# Antibody Fv substitutions at an acidic surface of a phosphonate transporter

The binder, an antibody Fv, covered a surface rich in acidic residues on a phosphonate transporter from an unclassified Sphingomonas. The surface combined a largely helical stretch near the N-terminus, a loop near the C-terminus and a few residues in between. The target sequence may represent only one domain of the protein.

Target: MSEASFETVAIGDLDGMTADERDALPYGVVGFGADTNVAIYNATEARMSGLDPSTVVGVPFFDAVGQCMNNFMVAQRFEDEAAIDDIIPYVLTLRMRPTKVRLRLLADQEIPYRYILIER

Starting design: VH: EVQLVQSGAEVKKPGASVKVSCKASGYTFRQYYIYWVRQAPGQGLEWIGEILALNGKTNFNEKFKSRATLTVDTSTSTAYLELSSLRSEDTAVYYCARPSFVSYWGQGTLVTVSS VL: DIQMTQSPSSLSASVGDRVTITCKASQNIGNSLAWFQQKPGKAPKGLIYSASILQSGVPSRFSGSGSGTDFTLTISSLQPEDFATYYCQQSYRHPRTFGQGTKVEIK

This is the structural model for those sequences.
Amino acid sequence: MSEASFETVAIGDLDGMTADERDALPYGVVGFGADTNVAIYNATEARMSGLDPSTVVGVPFFDAVGQCMNNFMVAQRFEDEAAIDDIIPYVLTLRMRPTKVRLRLLADQEIPYRYILIER
Amino acid sequence: EVQLVQSGAEVKKPGASVKVSCKASGYTFRQYYIYWVRQAPGQGLEWIGEILALNGKTNFNEKFKSRATLTVDTSTSTAYLELSSLRSEDTAVYYCARPSFVSYWGQGTLVTVSS
Amino acid sequence: DIQMTQSPSSLSASVGDRVTITCKASQNIGNSLAWFQQKPGKAPKGLIYSASILQSGVPSRFSGSGSGTDFTLTISSLQPEDFATYYCQQSYRHPRTFGQGTKVEIK
């Protein structure tokens, strides 16, 4: 099994990576705090979303960039559950273009950032 | 409560090896990196390397790569740093740490290398 | 390797002073910078991660700012317990590197 695959990467590995290691992953990585402000937005997600990380970091994820995930399937889970590791099929509506993806939702009580991994 | 408890101080002669242990408790050991950092007397912090307890993945400062070995024992939640071919300039306090946002550090292990 | 240069190397300040410490990276590191506090005889303690985000339990008088190559740690009103040495560390690329430290002393 690949240590950094979408299905098996550990939240502690993601959290401990250098920025250029996260940028090399073939899937999108978004990390945000309890306040939902984005702290991590890897190069893969930036390229696929068409957004510059400098305009995303510090922004409340679910109020802007991740508005299509501001619902009971994604955002509410991070408010309700202290620990999450779940892969869900999802449709992103970025720039009015529906795109089928898989989301992996990751949270751990010992890690301040919550993560959404995005595989297109 | 997260704790990292390190083994006791060591005195070594040049050319010897030292193995410092770092026992972790209070969190899911296998999911996190353990860093090793040292600090020579009166000096700043120097990163030695790291190990991911899940799979033993390591990254090293090239300065130490030929002499340092990092290992973990997941059954005892313990990380180890072994440094070989010791020199007097390796005299330092050696720290283990679980880095990231909630940063936990061991109490430090003084290693003295004297002829 | 990415070099981290702190300024000043030391400073003297009084309780209540505003203290500013800078850290300059030898290349663009985005926001991949952390700040640590170390008191004599103690292990370092994390203060700031991702350049500007406070670690849990760190007093709000500490703040971090900057991106790219130039970063600042600010203590808005220095307290007696803040006399320590402060280090920046980059985690943009291996090997992770620390600045040389800034010692904050009582005036």
């Amino acid at each position: 099994m690949s240590e950094a695959s979408f299905e098996t990467v550990a939240i502690g590995d993601l959290d401990g990576m250098t920025a250029d290691e996260r940028d090399a992953l073939p899937y999108g990585v978004v990390g945000f705090g309890a306040d939902t402000n984005v702290a991590i937005y890897n190069a893969t997600e930036a390229r696929m979303s068409g957004l510059d990380p400098s305009t995303v970091v510090g922004v409340p994820f679910f109020d802007a960039v991740g508005q299509c995930m501001n619902n009971f399937m994604v955002a509410q889970r991070f408010e309700d559950e202290a620990a999450i590791d779940d892969i869900i099929p999802y449709v992103l509506t970025l720039r009015m273009r529906p795109t089928k993806v898989r989301l992996r939702l990751l949270a751990d009580q010992e890690i301040p950032y919550r993560y959404i991994l995005i595989e297109r | 409560e997260v704790q990292l408890v390190q083994s006791g101080a060591e005195v070594k002669k040049p050319g010897a090896s030292v193995k410092v242990s770092c026992k972790a408790s209070g969190y899911t050991f296998r999911q996190y990196y353990i860093y090793w950092v040292r600090q020579a007397p009166g000096q700043g912090l120097e990163w030695i390397g790291e190990i991911l307890a899940l799979n033993g993945k390591t990254n090293f400062n090239e300065k130490f790569k030929s002499r340092a070995t990092l290992t973990v024992d997941t059954s005892t939640s313990t990380a180890y740093l072994e440094l070989s071919s010791l020199r007097s300039e390796d005299t330092a306090v050696y720290y283990c740490a679980r880095p990231s946002f909630v940063s936990y550090w061991g109490q430090g292990t003084l290693v003295t290398v004297s002829s | 390797d990415i070099q981290m240069t702190q300024s000043p190397s030391s400073l003297s300040a009084s309780v209540g002073d505003r203290v500013t410490i800078t850290c300059k990276a030898s290349q663009n590191i985005g926001n991949s910078l952390a700040w640590f506090q170390q008191k004599p005889g103690k292990a370092p303690k994390g203060l700031i991660y991702s350049a500007s985000i406070l670690q849990s339990g760190v007093p709000s008088r500490f703040s971090g700012s900057g991106s790219g190559t130039d970063f600042t740690l600010t203590i808005s009103s220095l307290q007696p317990e803040d006399f320590a040495t402060y280090y920046c560390q980059q985690s943009y690329r291996h090997p992770r590197t620390f600045g040389q430290g800034t010692k904050v002393e009582i005036k």

Every structure and outcome below reflects a computational prediction of the interface, and none was measured in a laboratory. Binder residues are marked HC (heavy chain) or LC (light chain), and unmarked residues belong to the target. Numbering runs sequentially along each chain rather than following an antibody scheme. Each variant was built on and compared with the template, the best design up to that point.

## Variant 1

Valine in place of LC Tyr49 gave a better predicted binder, which became the template. This framework tyrosine had packed against Tyr113, whereas valine only grazed it, and HC Arg98 lost its hydrogen bond to the Glu110 backbone. These losses did not explain the gain, although a smaller side chain may have eased crowding.

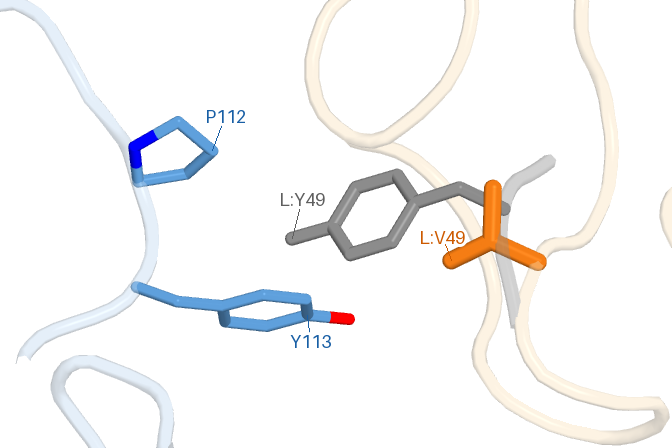
Valine in place of LC Tyr49 near Pro112 and Tyr113, with the old side chain in gray, the new one in orange and target residues in blue. Here and below, any dashes link polar atoms that lie close in one sampled model; the description keeps to bonds found in a majority of the models.

## Variant 2

Leucine in place of HC Phe101, together with alanine in place of LC Ser32, produced a far poorer predicted binder. In CDR-H3, the phenylalanine had rested on Pro112 and Tyr113, while leucine met Asp15, Ile40 and Tyr113. LC residue 32 made only marginal contact with Ala19 in either form. The loss could not be assigned to either substitution.

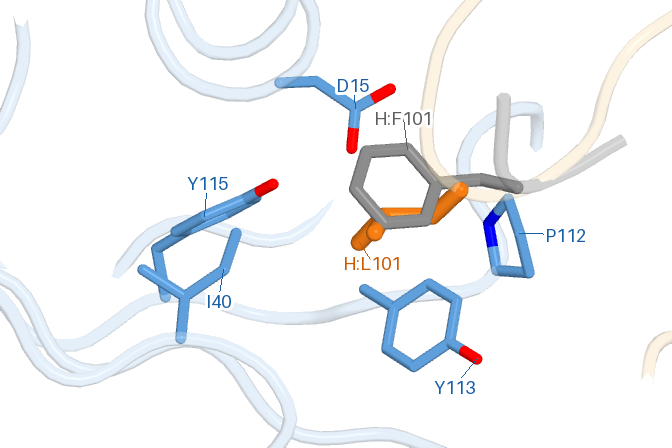
Leucine in place of HC Phe101, shown with Asp15, Ile40, Pro112, Tyr113 and Tyr115.

## Variant 3

With tryptophan in place of HC Tyr33, the design was a poorer predicted binder. Both of these CDR-H1 side chains hydrogen-bonded to Asp13 and packed against Asp13 and Gly16, so the contacts offered no explanation. The larger ring may have fitted less comfortably against the helix.

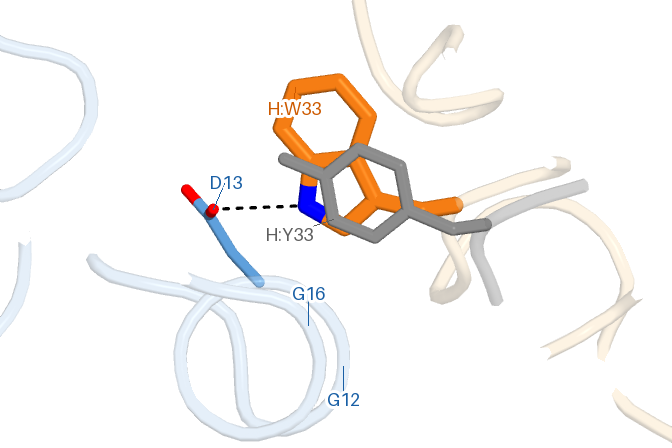
Tryptophan in place of HC Tyr33, beside Gly12, Asp13 and Gly16.

## Variant 4

Glycine in place of LC Ser32 and threonine in place of LC Ser91 made a far poorer predicted binder, for which no reliable pose emerged. In the template, LC Ser91 of CDR-L3 formed a main-chain hydrogen bond with the Ala19 backbone, and LC Ser32 lay at the edge of that contact. Added flexibility or added branching could each have disturbed this pairing.

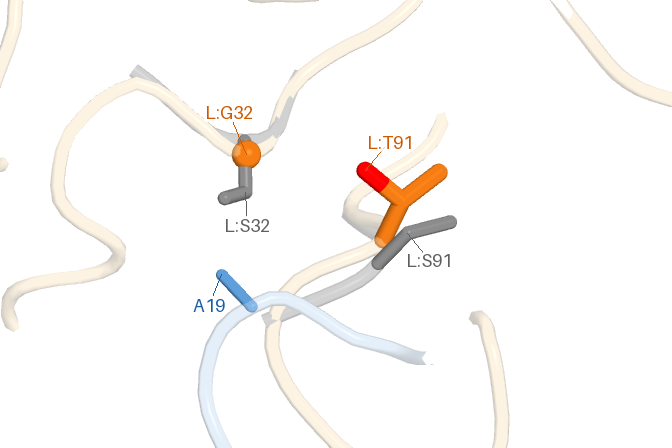
Threonine in place of LC Ser91 and glycine in place of LC Ser32, near Ala19.

## Variant 5

Isoleucine in place of HC Val102, combined with lysine in place of LC Arg96, yielded a far poorer predicted binder whose placement was uncertain. The valine had only brushed Pro112, while the arginine had hydrogen-bonded to the Gly16 backbone. Lysine keeps the charge but lacks the reach and planar donor group of arginine, which may have mattered, although the isoleucine could also have contributed.

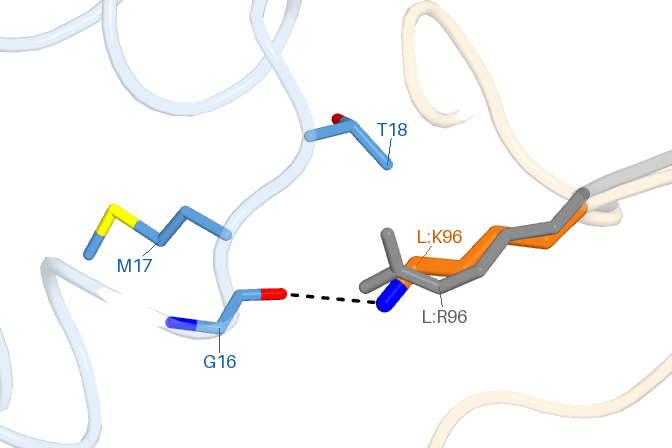
Lysine in place of LC Arg96, shown with Gly16, Met17 and Thr18.

## Variant 6

The variant with isoleucine in place of LC Tyr92 was a far poorer predicted binder and could not be placed with confidence. The tyrosine had packed on Ala19 and Asp20 and made backbone-to-backbone hydrogen bonds with both. A β-branched side chain may have distorted this part of CDR-L3, besides removing the flat aromatic surface.

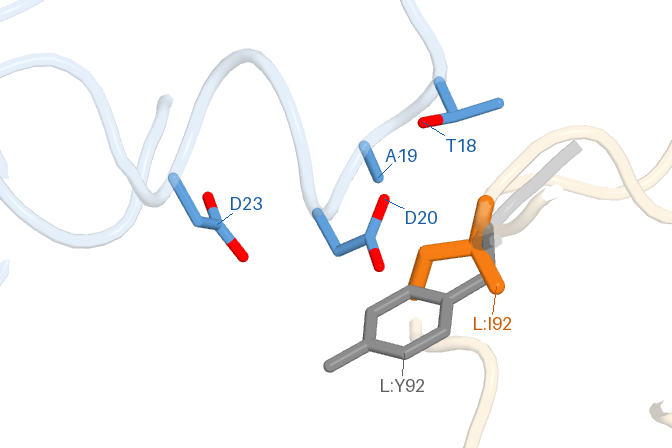
Isoleucine in place of LC Tyr92, laid onto the template's pose near Thr18, Ala19, Asp20 and Asp23.

## Variant 7

Threonine in place of HC Tyr32 and threonine in place of LC Arg93 resulted in a better predicted binder, and both were carried forward. The tyrosine had packed on Glu110 and Ile111 and bonded to their backbone, whereas HC Thr32 hydrogen-bonded to Glu110 through both its side chain and its main chain. LC residue 93 exchanged packing and a salt bridge with Asp20 for a hydrogen bond.

Elsewhere, HC Arg30 gained a salt bridge with Asp108, and HC Gln31 gained packing on Ile111 and a hydrogen bond to the Gly12 backbone. HC Tyr33 stopped packing on Asp13. CDR-H1 appeared to have resettled, but this comparison could not divide the credit between the threonines.

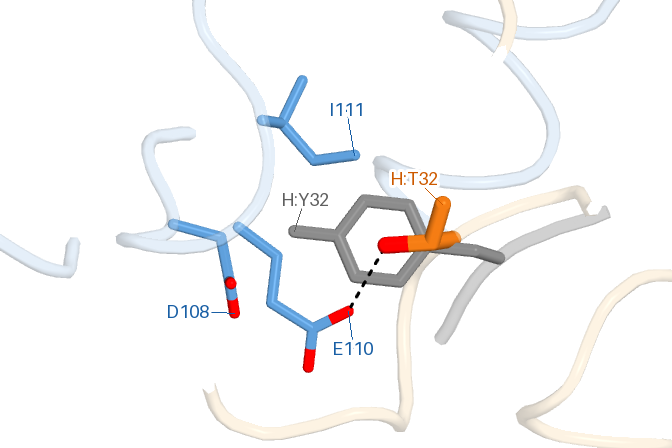
Threonine in place of HC Tyr32, beside Asp108, Glu110 and Ile111.

## Variant 8

Tyrosine in place of HC Arg98 and tryptophan in place of LC Tyr92 gave a comparable predicted binder, and the template was retained. HC Tyr98 preserved the hydrogen bond to the Glu110 backbone. LC Trp92 kept the main-chain bonds to Ala19 and Asp20 but packed only on Ala19, and HC Gln31 lost its bond to Gly12. Set against the earlier isoleucine, this suggested that LC position 92 suited an aromatic ring, although the paired substitutions could have offset each other.

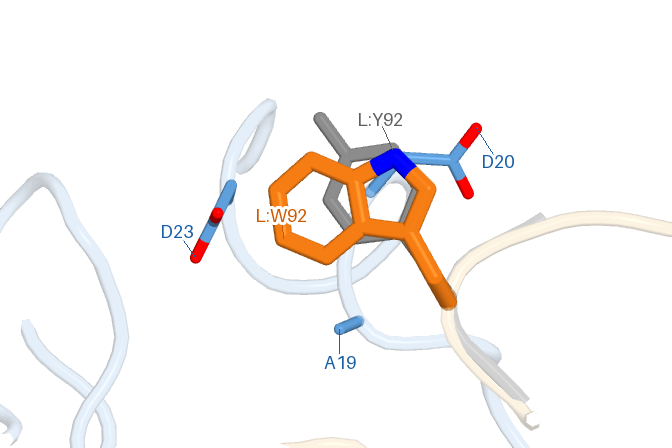
Tryptophan in place of LC Tyr92, shown with Ala19, Asp20 and Asp23.

## Variant 9

Restoring tyrosine in place of HC Thr32 led to a poorer predicted binder. The ring packed on Ile111, but the hydrogen bonds to Glu110 disappeared. So did the salt bridge from HC Arg30 to Asp108 and the contacts of HC Gln31 with Gly12 and Ile111. This reversal isolated the benefit of HC Thr32, whose small size probably let its neighbors approach the target.

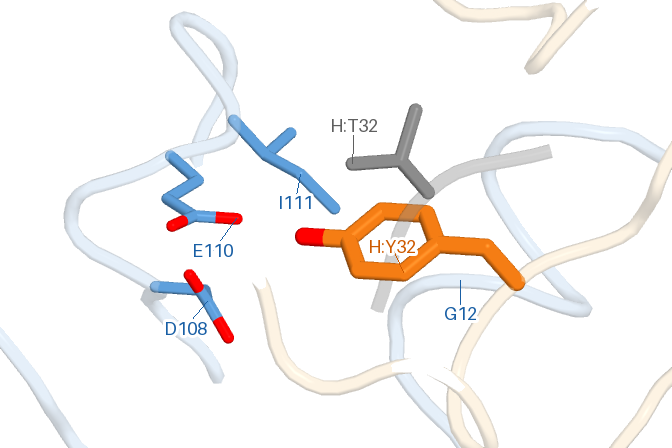
Tyrosine in place of HC Thr32, near Gly12, Asp108, Glu110 and Ile111.

## Variant 10

Arginine in place of HC Tyr33 left the design an about equally good predicted binder, so the template stood. Where tyrosine had hydrogen-bonded to Asp13 and packed on Gly16, arginine formed salt bridges with Asp13 and Glu21 and packed on Gly16 and Met17. HC Val102 gained packing on Pro112, and HC Gln31 gained a backbone bond with Asp13.

These gains may have been canceled by costs nearby. HC Glu50 came close to the like-charged Glu21, HC Arg30 lost Asp108, and HC Gln31 lost Gly12 and Ile111.

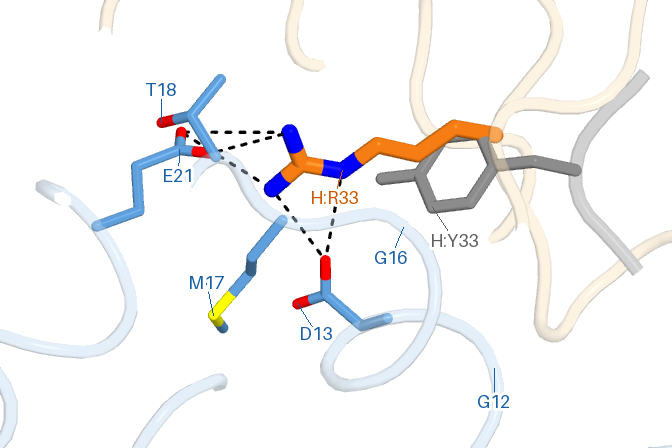
Arginine in place of HC Tyr33, shown with Gly12, Asp13, Gly16, Met17, Thr18 and Glu21.

## Variant 11

Tyrosine in place of LC His94 made the design a far poorer predicted binder, with no dependable pose. The histidine, in CDR-L3, had packed against Thr18. The longer phenol side chain may not have fitted that space.

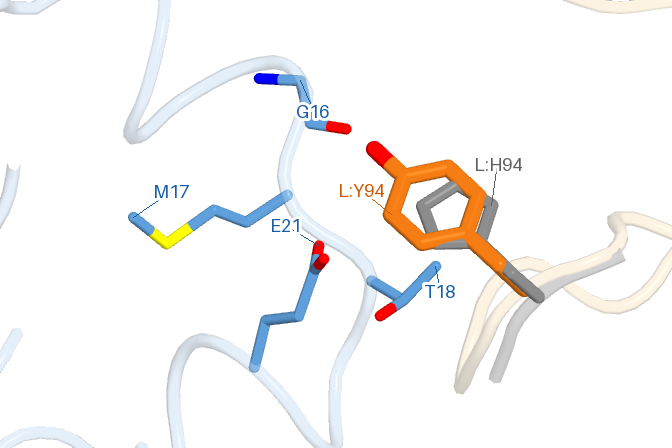
Tyrosine in place of LC His94, laid onto the template's pose near Gly16, Met17, Thr18 and Glu21.

## Variant 12

Histidine in place of LC Arg96 produced a far poorer predicted binder, and its position on the target was unresolved. Being shorter and mostly uncharged, histidine probably could not reproduce the hydrogen bond to the Gly16 backbone. Together with the earlier lysine variant, this pointed to a need for arginine's particular length and geometry.

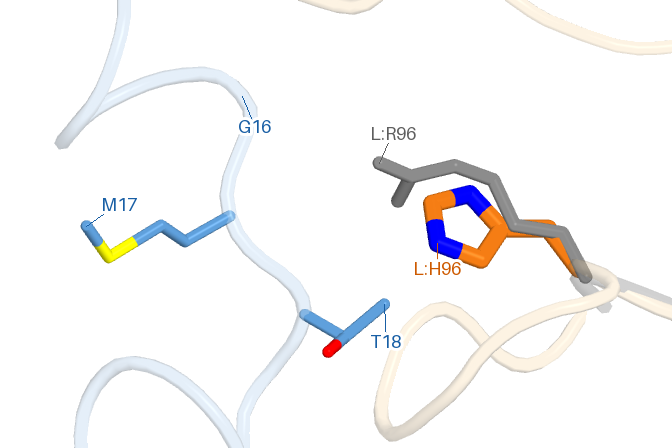
Histidine in place of LC Arg96, laid onto the template's pose near Gly16, Met17 and Thr18.

## Variant 13

With glutamate in place of HC Gln31 and arginine in place of HC Lys57, the result was a poorer predicted binder. The glutamine had packed on Ile11, Glu110 and Ile111 and hydrogen-bonded to Gly12 and Glu110, whereas glutamate sat near the like-charged Asp108. In CDR-H2, the lysine's packing and salt bridge with Asp13 gave way to glancing contacts with Met1 and Asp13.

HC Thr28 gained a bond to Glu110 and HC Tyr33 packed on Asp13, but HC Arg30, HC Leu52 and HC Phe101 lost Asp108, Gly12 and Pro112, respectively. Charge repulsion and the lost salt bridges were all plausible causes.

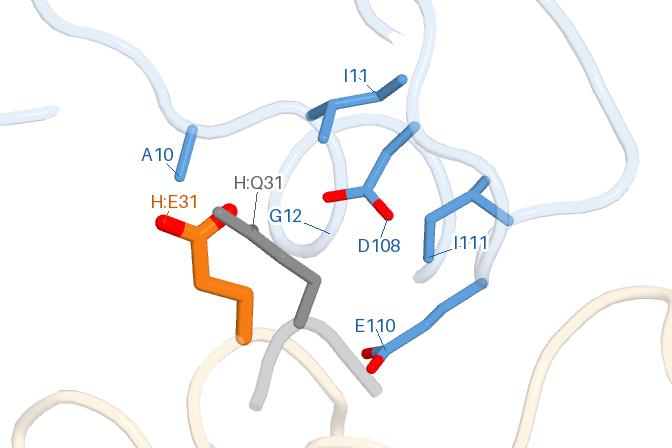
Glutamate in place of HC Gln31, shown with Ala10, Ile11, Gly12, Asp108, Glu110 and Ile111.

## Variant 14

Threonine in place of LC Ser32 and proline in place of LC Ser91 gave a far poorer predicted binder that lacked a trustworthy pose. LC Ser32 had scarcely reached Ala19, while LC Ser91 had paired with its backbone. Proline restricts the main chain and has no amide hydrogen, so it may have upset this pairing, but neither substitution was tested alone.

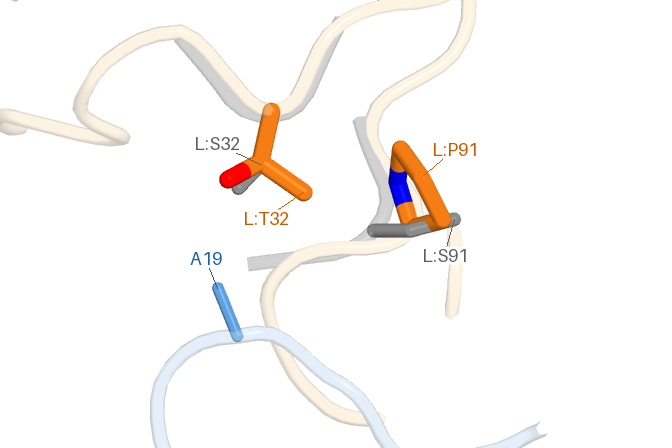
Proline in place of LC Ser91 and threonine in place of LC Ser32, laid onto the template's pose near Ala19.

## Variant 15

Leucine in place of HC Phe101, this time alone, gave a better predicted binder and was adopted into the template. The phenylalanine had packed only on Pro112 in this background, whereas leucine reached both Pro112 and Tyr113. A compact aliphatic side chain may have nestled better against the two rings. The loss in variant 2 therefore probably arose from LC Ala32, from the combination or from the different template.

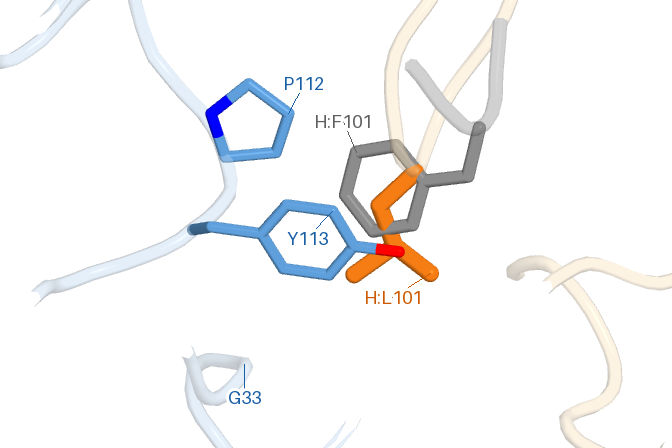
Leucine in place of HC Phe101, beside Gly33, Pro112 and Tyr113.

## Variant 16

On the updated template, tyrosine in place of LC His94 yielded a far poorer predicted binder. The packing on Thr18 was lost, the tyrosine found no consistent partner on the target, and HC Gln31 no longer bonded to the Gly12 backbone. The agreement with variant 11 suggested that tyrosine fitted this site badly in either background.

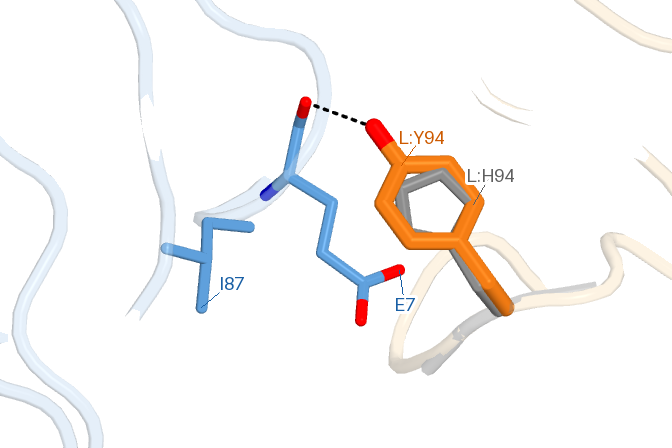
Tyrosine in place of LC His94, with the template binder laid onto the new pose and Glu7 and Ile87 drawn.

## Variant 17

The design carrying glutamate in place of HC Tyr33 was a far poorer predicted binder, and no convincing pose was found. The tyrosine had hydrogen-bonded to Asp13 and packed on Gly16. A carboxylate would probably be repelled by Asp13 and Glu21, the residues with which arginine had formed salt bridges from this position.

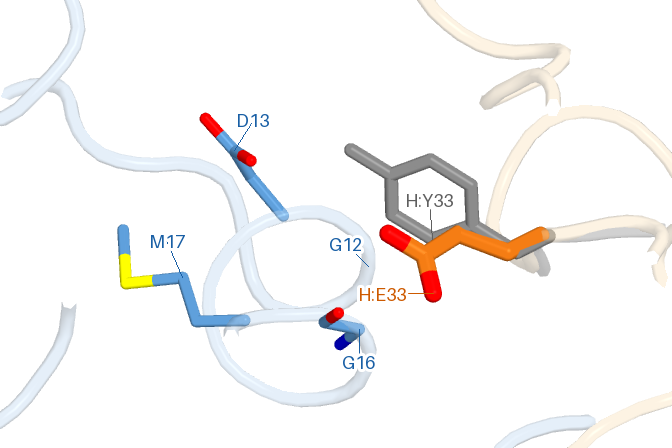
Glutamate in place of HC Tyr33, laid onto the template's pose near Gly12, Asp13, Gly16 and Met17.

## The best design and what the target favored

Variant 15 was the best design overall. It carried HC Thr32, HC Leu101, LC Val49 and LC Thr93, and it was a far better predicted binder than the starting Fv, with a confidently modelled interface.

Final design: VH: EVQLVQSGAEVKKPGASVKVSCKASGYTFRQTYIYWVRQAPGQGLEWIGEILALNGKTNFNEKFKSRATLTVDTSTSTAYLELSSLRSEDTAVYYCARPSLVSYWGQGTLVTVSS VL: DIQMTQSPSSLSASVGDRVTITCKASQNIGNSLAWFQQKPGKAPKGLIVSASILQSGVPSRFSGSGSGTDFTLTISSLQPEDFATYYCQQSYTHPRTFGQGTKVEIK

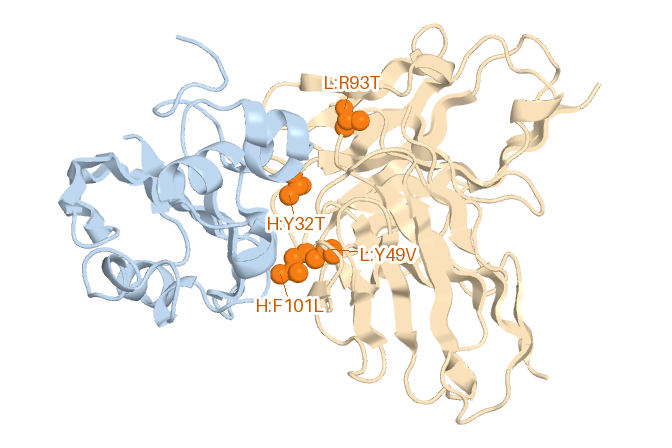
The whole final complex, with the target in pale blue, the binder in pale orange and the side chains that differ from the start as orange spheres.

The predictions favored an intact CDR-L3 along the target segment from Gly16 to Asp20. LC Ser91 and an aromatic residue at LC position 92 paired with the target backbone, LC His94 packed on Thr18, and LC Arg96 bonded to the Gly16 backbone. LC Thr93 hydrogen-bonded to Asp20, so a salt bridge there appeared dispensable.

On the heavy chain, the predictions favored hydrogen-bond donors facing the acidic residues: HC Tyr33 and HC Lys57 at Asp13, and HC Ser100 at Asp15. Neutral HC Gln31 spanned Gly12 and Ile111, and HC Arg98 held the Glu110 backbone. Smaller side chains did better than the original aromatics around the loop from Glu110 to Tyr113, namely HC Thr32, HC Leu101 and LC Val49. The final model showed Glu110 packing against HC Tyr27, with no prominent contact from HC Thr32, so the threonine may have served mainly to make room.

The predictions disfavored glutamate or tryptophan at HC position 33, isoleucine at LC position 92, tyrosine at LC position 94 and histidine at LC position 96. From paired substitutions only, they also argued against glutamate at HC position 31, arginine at HC position 57, lysine at LC position 96, and replacing LC Ser32 or LC Ser91.